# Nanobody mutants against a MerR family regulator from Advenella

The binder covers a largely helical surface of the target, a MerR family transcriptional regulator from Advenella. This surface combines hydrophobic side chains near the N-terminus, a stretch rich in arginine and lysine, and part of a later helix.

Target sequence: MSVQITETIWLNQDEVCSLQHVAAVSGLSEADIMDLVETGVLSPVSEQTDSGMFYSECIVVARKARRLRDDFDLNADAVALVLNLLRRVDALESELQALQPAARRSRQPK

Starting nanobody (VHH): QVQLQESGGGLVQAGGSLRLSCAASGRIDSIYDIGWFRQAPGTEREFVAAINWSSGSAYYADSVKGRFTISIDKAKNTVYLQMNSLKPEDTAVYYCAAEVLTGLLDAENYWGQGTQVTVSS

Predicted structure:
């Protein structure tokens, strides 16, 4: 019988999750999740945050935030800074690859 | 490249206790969190408990807090789930799962085959 892959259980691509569920699976408190919302790292499904619902993709980000906080003793502002910098690095690398598909093939010395 | 083998499931009376084991092998030095999920027939798989391999920091689903305790024996590369005050609603197949780091912020997840726990009333 097929076993669901871990992404489906920890991150449900088609569903929303309660604040309580995101916190439990991420190893964070509900207050920690709300701190990530205040810093812009996470966004609830509705801009009116009283719904308390999040896309399940938020679990991946919340777990990254917890690893940063715990492994490096970072406060919430520092976690947000690191995650924003990593997003910027990813965006720049994508732009670079889009500008250099032929250049990458021609980098070998002749 | 991590293999997980669960054991310790079985039949137990309500109010009783059971201890599950998950033996990890392979490239276990990259495990970040390891823990347990469970699935009852006709339901979605639900989170139960997890523990950080390095620090021993544990976290639990609300439905099991105060009744279940997760722990690590690093000498045996084994994670335990001590389940006390068992209720019939704890009846499920329990799966071990490991979050394995593949980069600074990236991870992959590995699953065991599951062990059946049945709590009779």
């Amino acid at each position: 019988m097929s076993v669901q892959i871990t992404e489906t259980i920890w991150l449900n691509q088609d569903e929303v999750c309660s604040l309580q569920h995101v916190a439990a699976v991420s190893g964070l408190s509900e207050a920690d999740i709300m701190d990530l919302v205040e810093t812009g790292v996470l966004s609830p499904v509705s801009e009116q945050t009283d719904s308390g619902m999040f896309y399940s993709e938020c679990i991946v980000v919340a777990r990254k935030a917890r690893r940063l906080r715990d492994d490096f003793d970072l406060n919430a502002d520092a976690v947000a800074l690191v995650l924003n910098l990593l997003r910027r690095v990813d965006a720049l690398e994508s732009e670079l690859q889009a500008l250099q598909p032929a250049a990458r093939r021609s980098r070998q010395p002749k | 490249q991590v293999q997980l083998q669960e054991s310790g499931g079985g039949l137990v009376q309500a109010g009783g206790s059971l201890r599950l084991s998950c033996a990890a092998s392979g490239r276990i030095d990259s495990i970040y969190d390891i823990g347990w999920f469970r699935q009852a027939p006709g339901t979605e798989r639900e989170f139960v408990a997890a523990i950080n391999w390095s620090s021993g920091s544990a976290y639990y689903a609300d439905s099991v807090k105060g009744r279940f305790t997760i722990s690590i024996d690093k000498a045996k590369n084994t994670v335990y789930l001590q389940m006390n005050s068992l209720k019939p609603e704890d009846t499920a197949v329990y799966y071990c799962a490991a979050e394995v780091l593949t980069g600074l912020l990236d991870a992959e997840n590995y699953w065991g085959q599951g062990t059946q726990v049945t709590v009779s009333s």

All structures and binding outcomes here are computed, not measured. Numbering is sequential along each chain, with no antibody scheme applied.

At the start, the binder's Phe37, Arg45 and Trp111 gather around target Ile9, and its Phe47 rests on target Ala24 and Val25. Binder Asp33, Glu99 and Asp106 form salt bridges with the basic stretch of target Arg63, Lys64, Arg66 and Arg67. Each mutant is built on the current lead, the best design so far, and compared with it. All mutations are in the binder.

1. With alanine 107 changed to isoleucine in CDR3, predicted binding is enhanced. Alanine has no stable contact, whereas isoleucine lies against target Glu7. Binder Glu99 also gains a hydrogen bond to target Trp10, while binder Asp106 loses its salt bridge to target Lys64. The larger side chain probably helps by covering surface that alanine cannot reach. This mutant becomes the current lead.

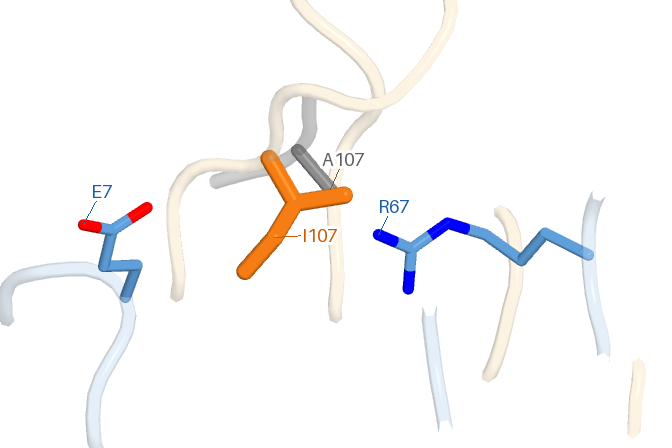
Alanine 107 to isoleucine, with the old side chain in gray, the new one in orange, and target Glu7 and Arg67 in blue. Throughout, dashed lines are the polar contacts of just the one model drawn; only those that persist from model to model count as bonds in the text.

2. Leucine 105 to lysine, in CDR3, is predicted to destabilize binding. Leucine sits against target Lys64, Leu68 and Leu86 and makes a backbone hydrogen bond to Arg67. Lysine trades these for a salt bridge to target Asp90, and binder Tyr32 stops packing against target Asp71. The new charge pair apparently cannot repay those losses, and the lead is unchanged.

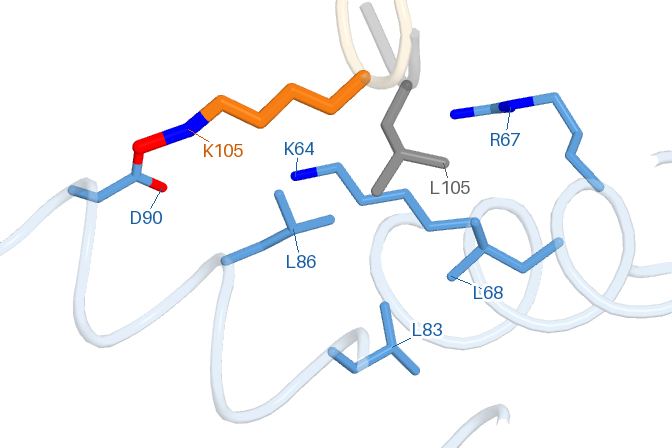
Leucine 105 to lysine, with target Lys64, Arg67, Leu68, Leu86 and Asp90.

3. For tyrosine 32 to leucine, in CDR1, computed affinity declines sharply from the current lead. Tyrosine lies against target Arg67 and Asp71 and hydrogen-bonds to the latter. The mutant cannot be placed reliably on the target, so its contacts are unknown, though a shorter side chain plausibly falls short of Asp71. Tyrosine stays.

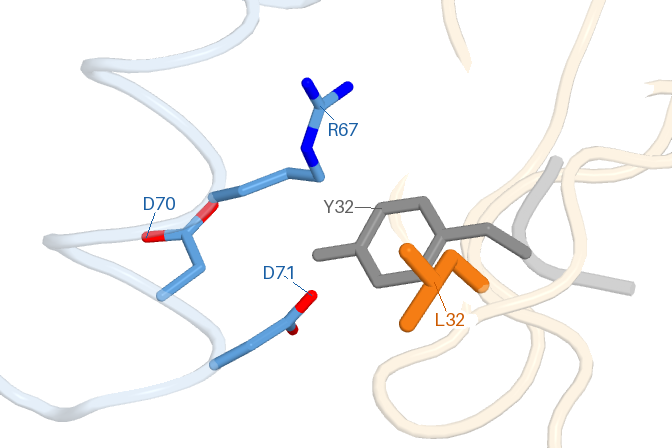
Tyrosine 32 to leucine, with target Arg67, Asp70 and Asp71.

4. The leucine 105 to tyrosine mutant, set against the current lead, is a stronger predicted binder. Tyrosine keeps the backbone hydrogen bond to target Arg67 and the contact with Leu68. It leaves target Lys64 and Leu86 to lie against Arg67, Asp71 and Phe72, and hydrogen-bonds to Asp71. Nearby, target Lys64 gains a backbone hydrogen bond with binder Leu104 and recovers its salt bridge with binder Asp106, although binder Glu99 loses its bridge to target Arg67. The benefit may lie in the whole loop's fit as much as in the ring. Tyr105 joins Ile107 in the lead.

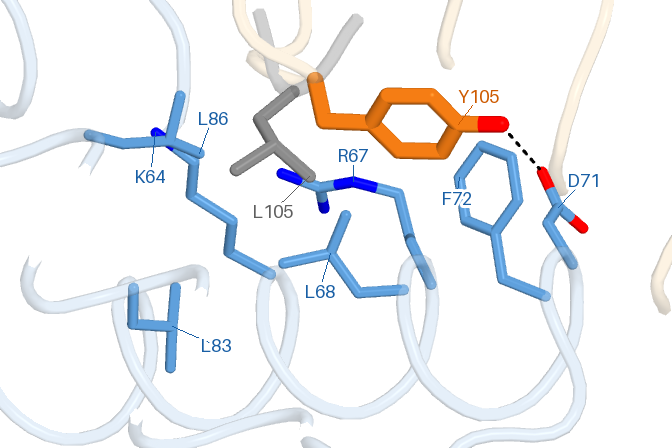
Leucine 105 to tyrosine, with target Lys64, Arg67, Leu68, Asp71, Phe72 and Leu86.

5. Modelling suggests that glycine 35 to leucine, in CDR1, enhances recognition of the target. Glycine makes no lasting contact, while leucine rests against target Trp10. Binder Glu99 gives up both its packing and its hydrogen bond with that tryptophan. A hydrocarbon side chain is plausibly a better neighbour for the broad indole ring than a carboxylate. The lead now carries Leu35, Tyr105 and Ile107.

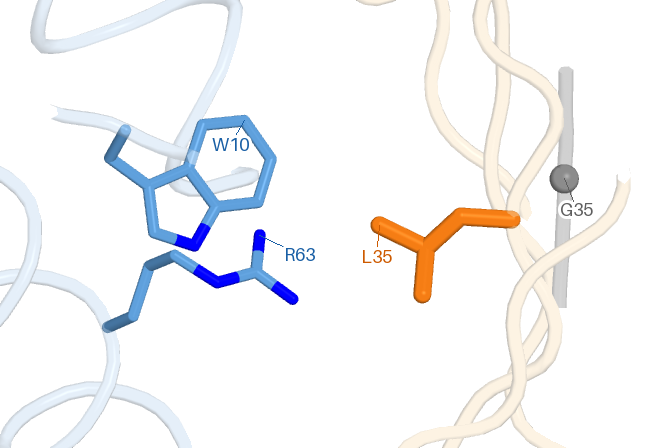
Glycine 35 to leucine, with target Trp10 and Arg63.

6. Tyrosine 32 to phenylalanine leaves predicted binding greatly diminished. The ring still meets target Arg67, but it loses all contact with Asp71 and lies against Arg66 and Asp70 instead. The binder shifts on the target, and its Leu104 lets go of target Lys64 and Leu86. Since only a hydroxyl is removed, that group's reach to Asp71 seems to help hold the binder in place. The mutation is dropped.

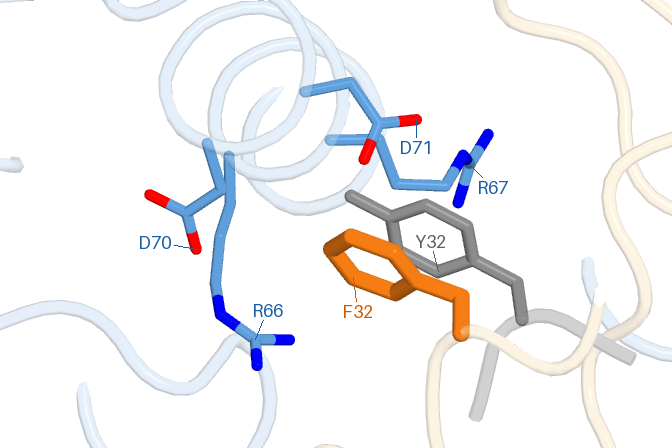
Tyrosine 32 to phenylalanine, with target Arg66, Arg67, Asp70 and Asp71.

7. Leucine 104 to isoleucine, in CDR3, is computed to be destabilizing for binding. Leucine covers target Leu86, Val89 and Asp90 and makes a backbone hydrogen bond to Lys64. Isoleucine holds no persistent contact, although binder Tyr105 now touches target Lys64. The isomers are similarly hydrophobic, so shape is the likely difficulty. The lead keeps leucine.

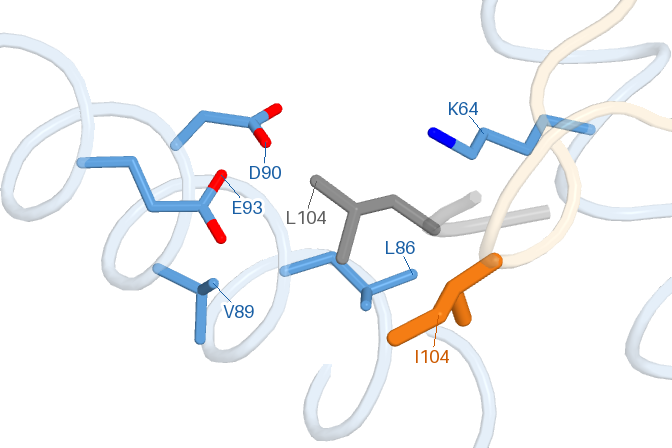
Leucine 104 to isoleucine, with target Lys64, Leu86, Val89 and Asp90.

8. For leucine 104 to threonine, predicted affinity shows no clear departure from the current lead. Threonine gives up target Val89 and Asp90 but preserves the Leu86 contact and the backbone hydrogen bond to Lys64, which may be the more valuable interactions. Threonine branches at the beta carbon just as isoleucine does, so branching alone cannot explain the previous result. The lead is unchanged.

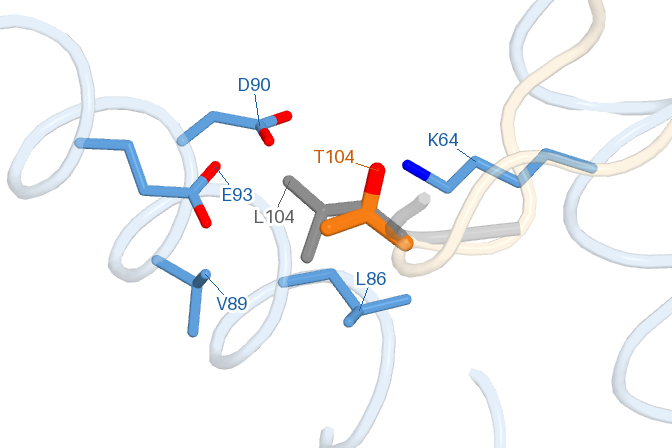
Leucine 104 to threonine, with target Lys64, Leu86, Val89 and Asp90.

9. Tyrosine 32 to leucine, now made alongside Leu35 and Tyr105, gives a far weaker predicted binder than the current lead. This time the contacts can be read: leucine touches target Arg67 but misses Asp71. Binder Leu104 also disengages from target Lys64, Leu86 and Val89. The mutations gained since the earlier attempt do not appear to compensate, and tyrosine is retained.

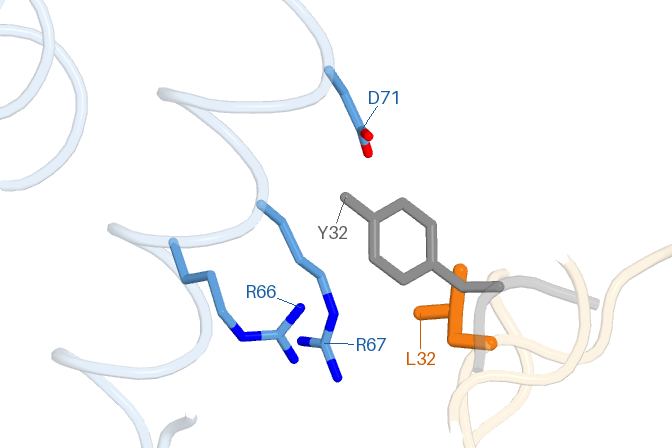
Tyrosine 32 to leucine, with target Arg66, Arg67 and Asp71.

10. The model suggests that tyrosine 32 to tryptophan has little effect on recognition. Tryptophan lies against both target Arg67 and Asp71, as tyrosine does, but without the hydrogen bond. That bond therefore seems dispensable if the side chain is large enough to span both residues in another way. The lead keeps tyrosine.

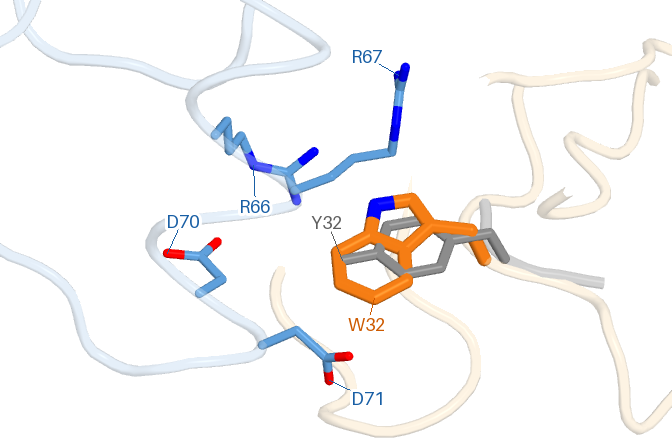
Tyrosine 32 to tryptophan, with target Arg66, Arg67, Asp70 and Asp71.

11. With glutamate 99 changed to tyrosine in CDR3, modelled binding is greatly diminished. Glutamate forms a salt bridge with target Arg63, despite lying near the like charge of target Glu7. No trustworthy arrangement of the mutant complex emerges. Loss of the charge pair and crowding by the ring are both possible causes, but neither can be confirmed. Glutamate stays.

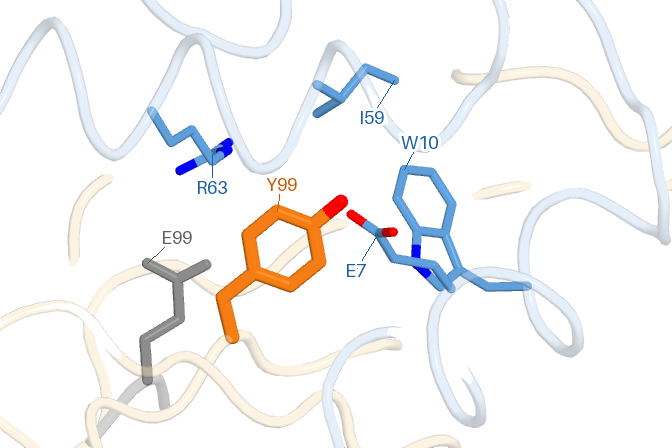
Glutamate 99 to tyrosine, with target Glu7, Trp10, Ile59 and Arg63.

12. Aspartate 106 to valine, in CDR3, is predicted to destabilize the complex. The salt bridge to target Lys64 disappears, and valine only grazes target Ile5. Binder Leu104 also loses its hold on target Lys64, Leu86 and Val89, which suggests that the aspartate helps seat this part of the loop. The mutation is not kept.

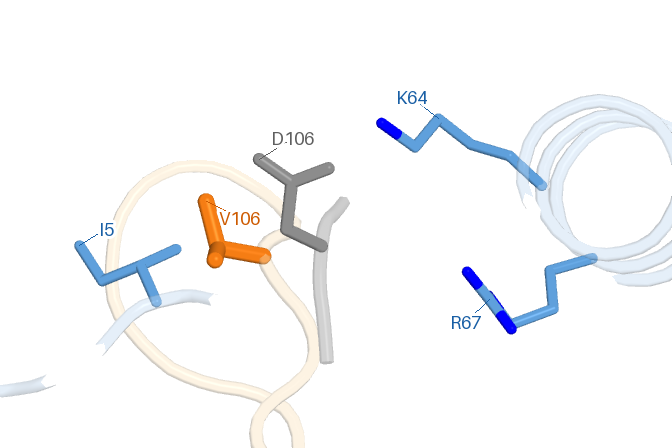
Aspartate 106 to valine, with target Ile5, Lys64 and Arg67.

13. For tyrosine 32 to valine, expected affinity falls far below that of the current lead. Valine reaches target Arg67 but not Asp71, and binder Leu104 comes away from target Lys64, Leu86 and Asp90. Binder Glu99 regains its salt bridge to target Arg67, apparently without making up the difference. As with leucine and phenylalanine, the drop accompanies the loss of Asp71. The lead stands.

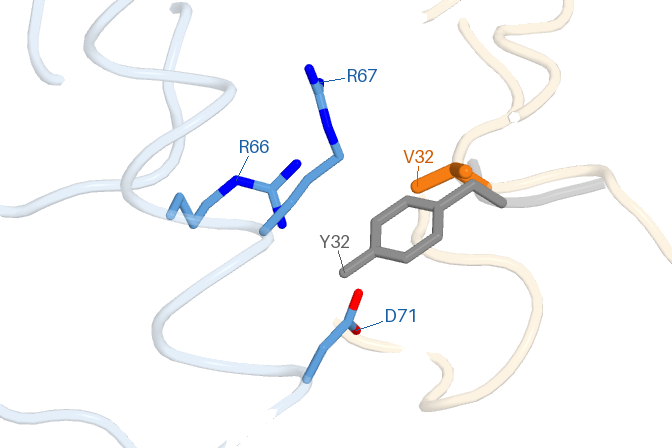
Tyrosine 32 to valine, with target Arg66, Arg67 and Asp71.

14. The CDR3 mutant leucine 101 to glutamine is a weaker predicted binder than the current lead. Leucine only brushes target Arg67 and glutamine has no stable contact, so direct interactions explain little. However, binder Leu104 loses target Lys64, Leu86 and Val89, hinting that Leu101 supports the shape of the loop. Leucine is retained.

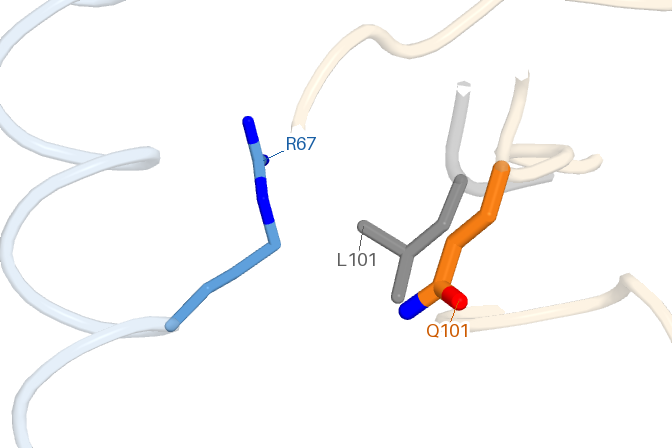
Leucine 101 to glutamine, with target Arg67.

15. Modelling suggests that tyrosine 105 to phenylalanine hinders recognition. Phenylalanine settles against target Leu68 and Leu86, abandoning Arg67, Asp71 and Phe72 along with the hydrogen bonds that tyrosine makes. Binder Leu104 again parts from target Lys64, Leu86 and Val89. Without its hydroxyl, the ring seems to favor a more hydrophobic spot at its neighbour's expense. The lead keeps tyrosine.

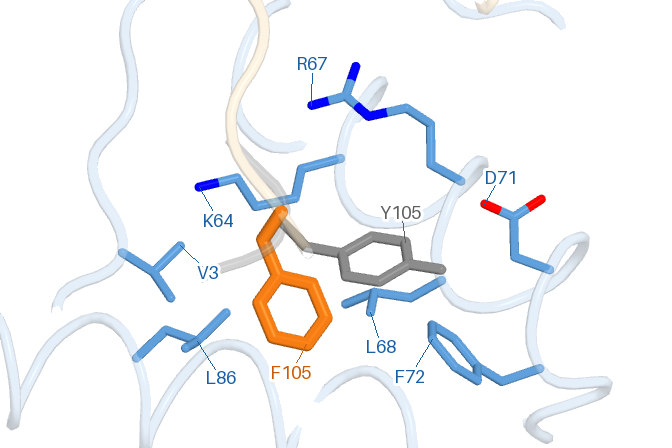
Tyrosine 105 to phenylalanine, with target Arg67, Leu68, Asp71, Phe72 and Leu86.

16. With tyrosine 105 changed to valine, predicted binding appears essentially unaffected. Valine loses target Asp71 and Phe72, but sits against Lys64, Leu68 and Leu86 and keeps the backbone hydrogen bond to Arg67. Binder Leu104 stays on target Leu86 and gains Phe72, while releasing Lys64, Val89 and Asp90. Valine's contacts match those of the original leucine, so they do not explain why it keeps pace with tyrosine when leucine does not. The lead is unchanged.

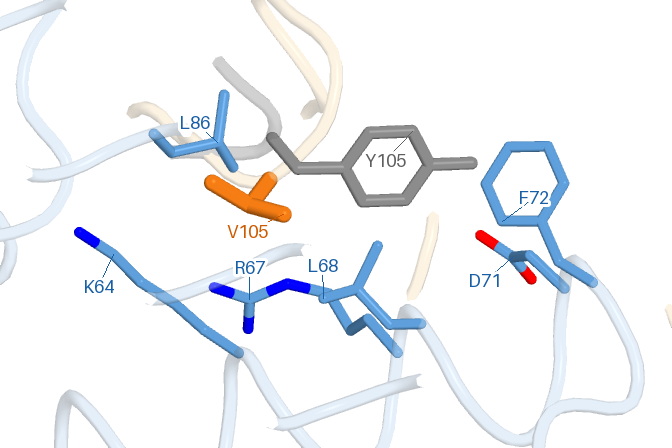
Tyrosine 105 to valine, with target Lys64, Arg67, Leu68, Asp71, Phe72 and Leu86.

The best design overall combines glycine 35 to leucine, leucine 105 to tyrosine and alanine 107 to isoleucine. It is predicted to bind far better than the starting nanobody, and its interface is modelled with confidence.

Final sequence: QVQLQESGGGLVQAGGSLRLSCAASGRIDSIYDILWFRQAPGTEREFVAAINWSSGSAYYADSVKGRFTISIDKAKNTVYLQMNSLKPEDTAVYYCAAEVLTGLYDIENYWGQGTQVTVSS

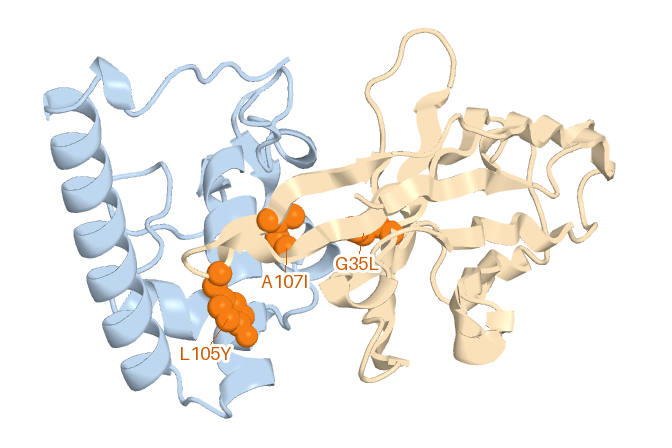
The final complex, with the target in pale blue, the binder in pale orange and the mutated side chains as orange spheres.

Against this target, the predictions favor hydrophobic cover for the N-terminal region: binder Leu35 on target Trp10 and binder Ile107 against target Glu7, beside the framework aromatics Phe37, Phe47 and Trp111. They favor acidic side chains opposite the basic helix, with binder Glu99 facing target Arg63 and binder Asp106 facing target Lys64. Binder Asp33 and Tyr59 also engage target Arg63 and Arg66, though neither is tested.

Binder position 32 calls for a large aromatic, tyrosine or tryptophan, that spans target Arg67 and Asp71. Position 105 does best with tyrosine or valine, and position 104 with leucine or threonine resting on target Leu86. The predictions argue most strongly against phenylalanine, leucine or valine at 32 and tyrosine at 99. They also disfavor glutamine at 101, isoleucine at 104, lysine or phenylalanine at 105 and valine at 106, most of which pull binder residue 104 away from target Leu86.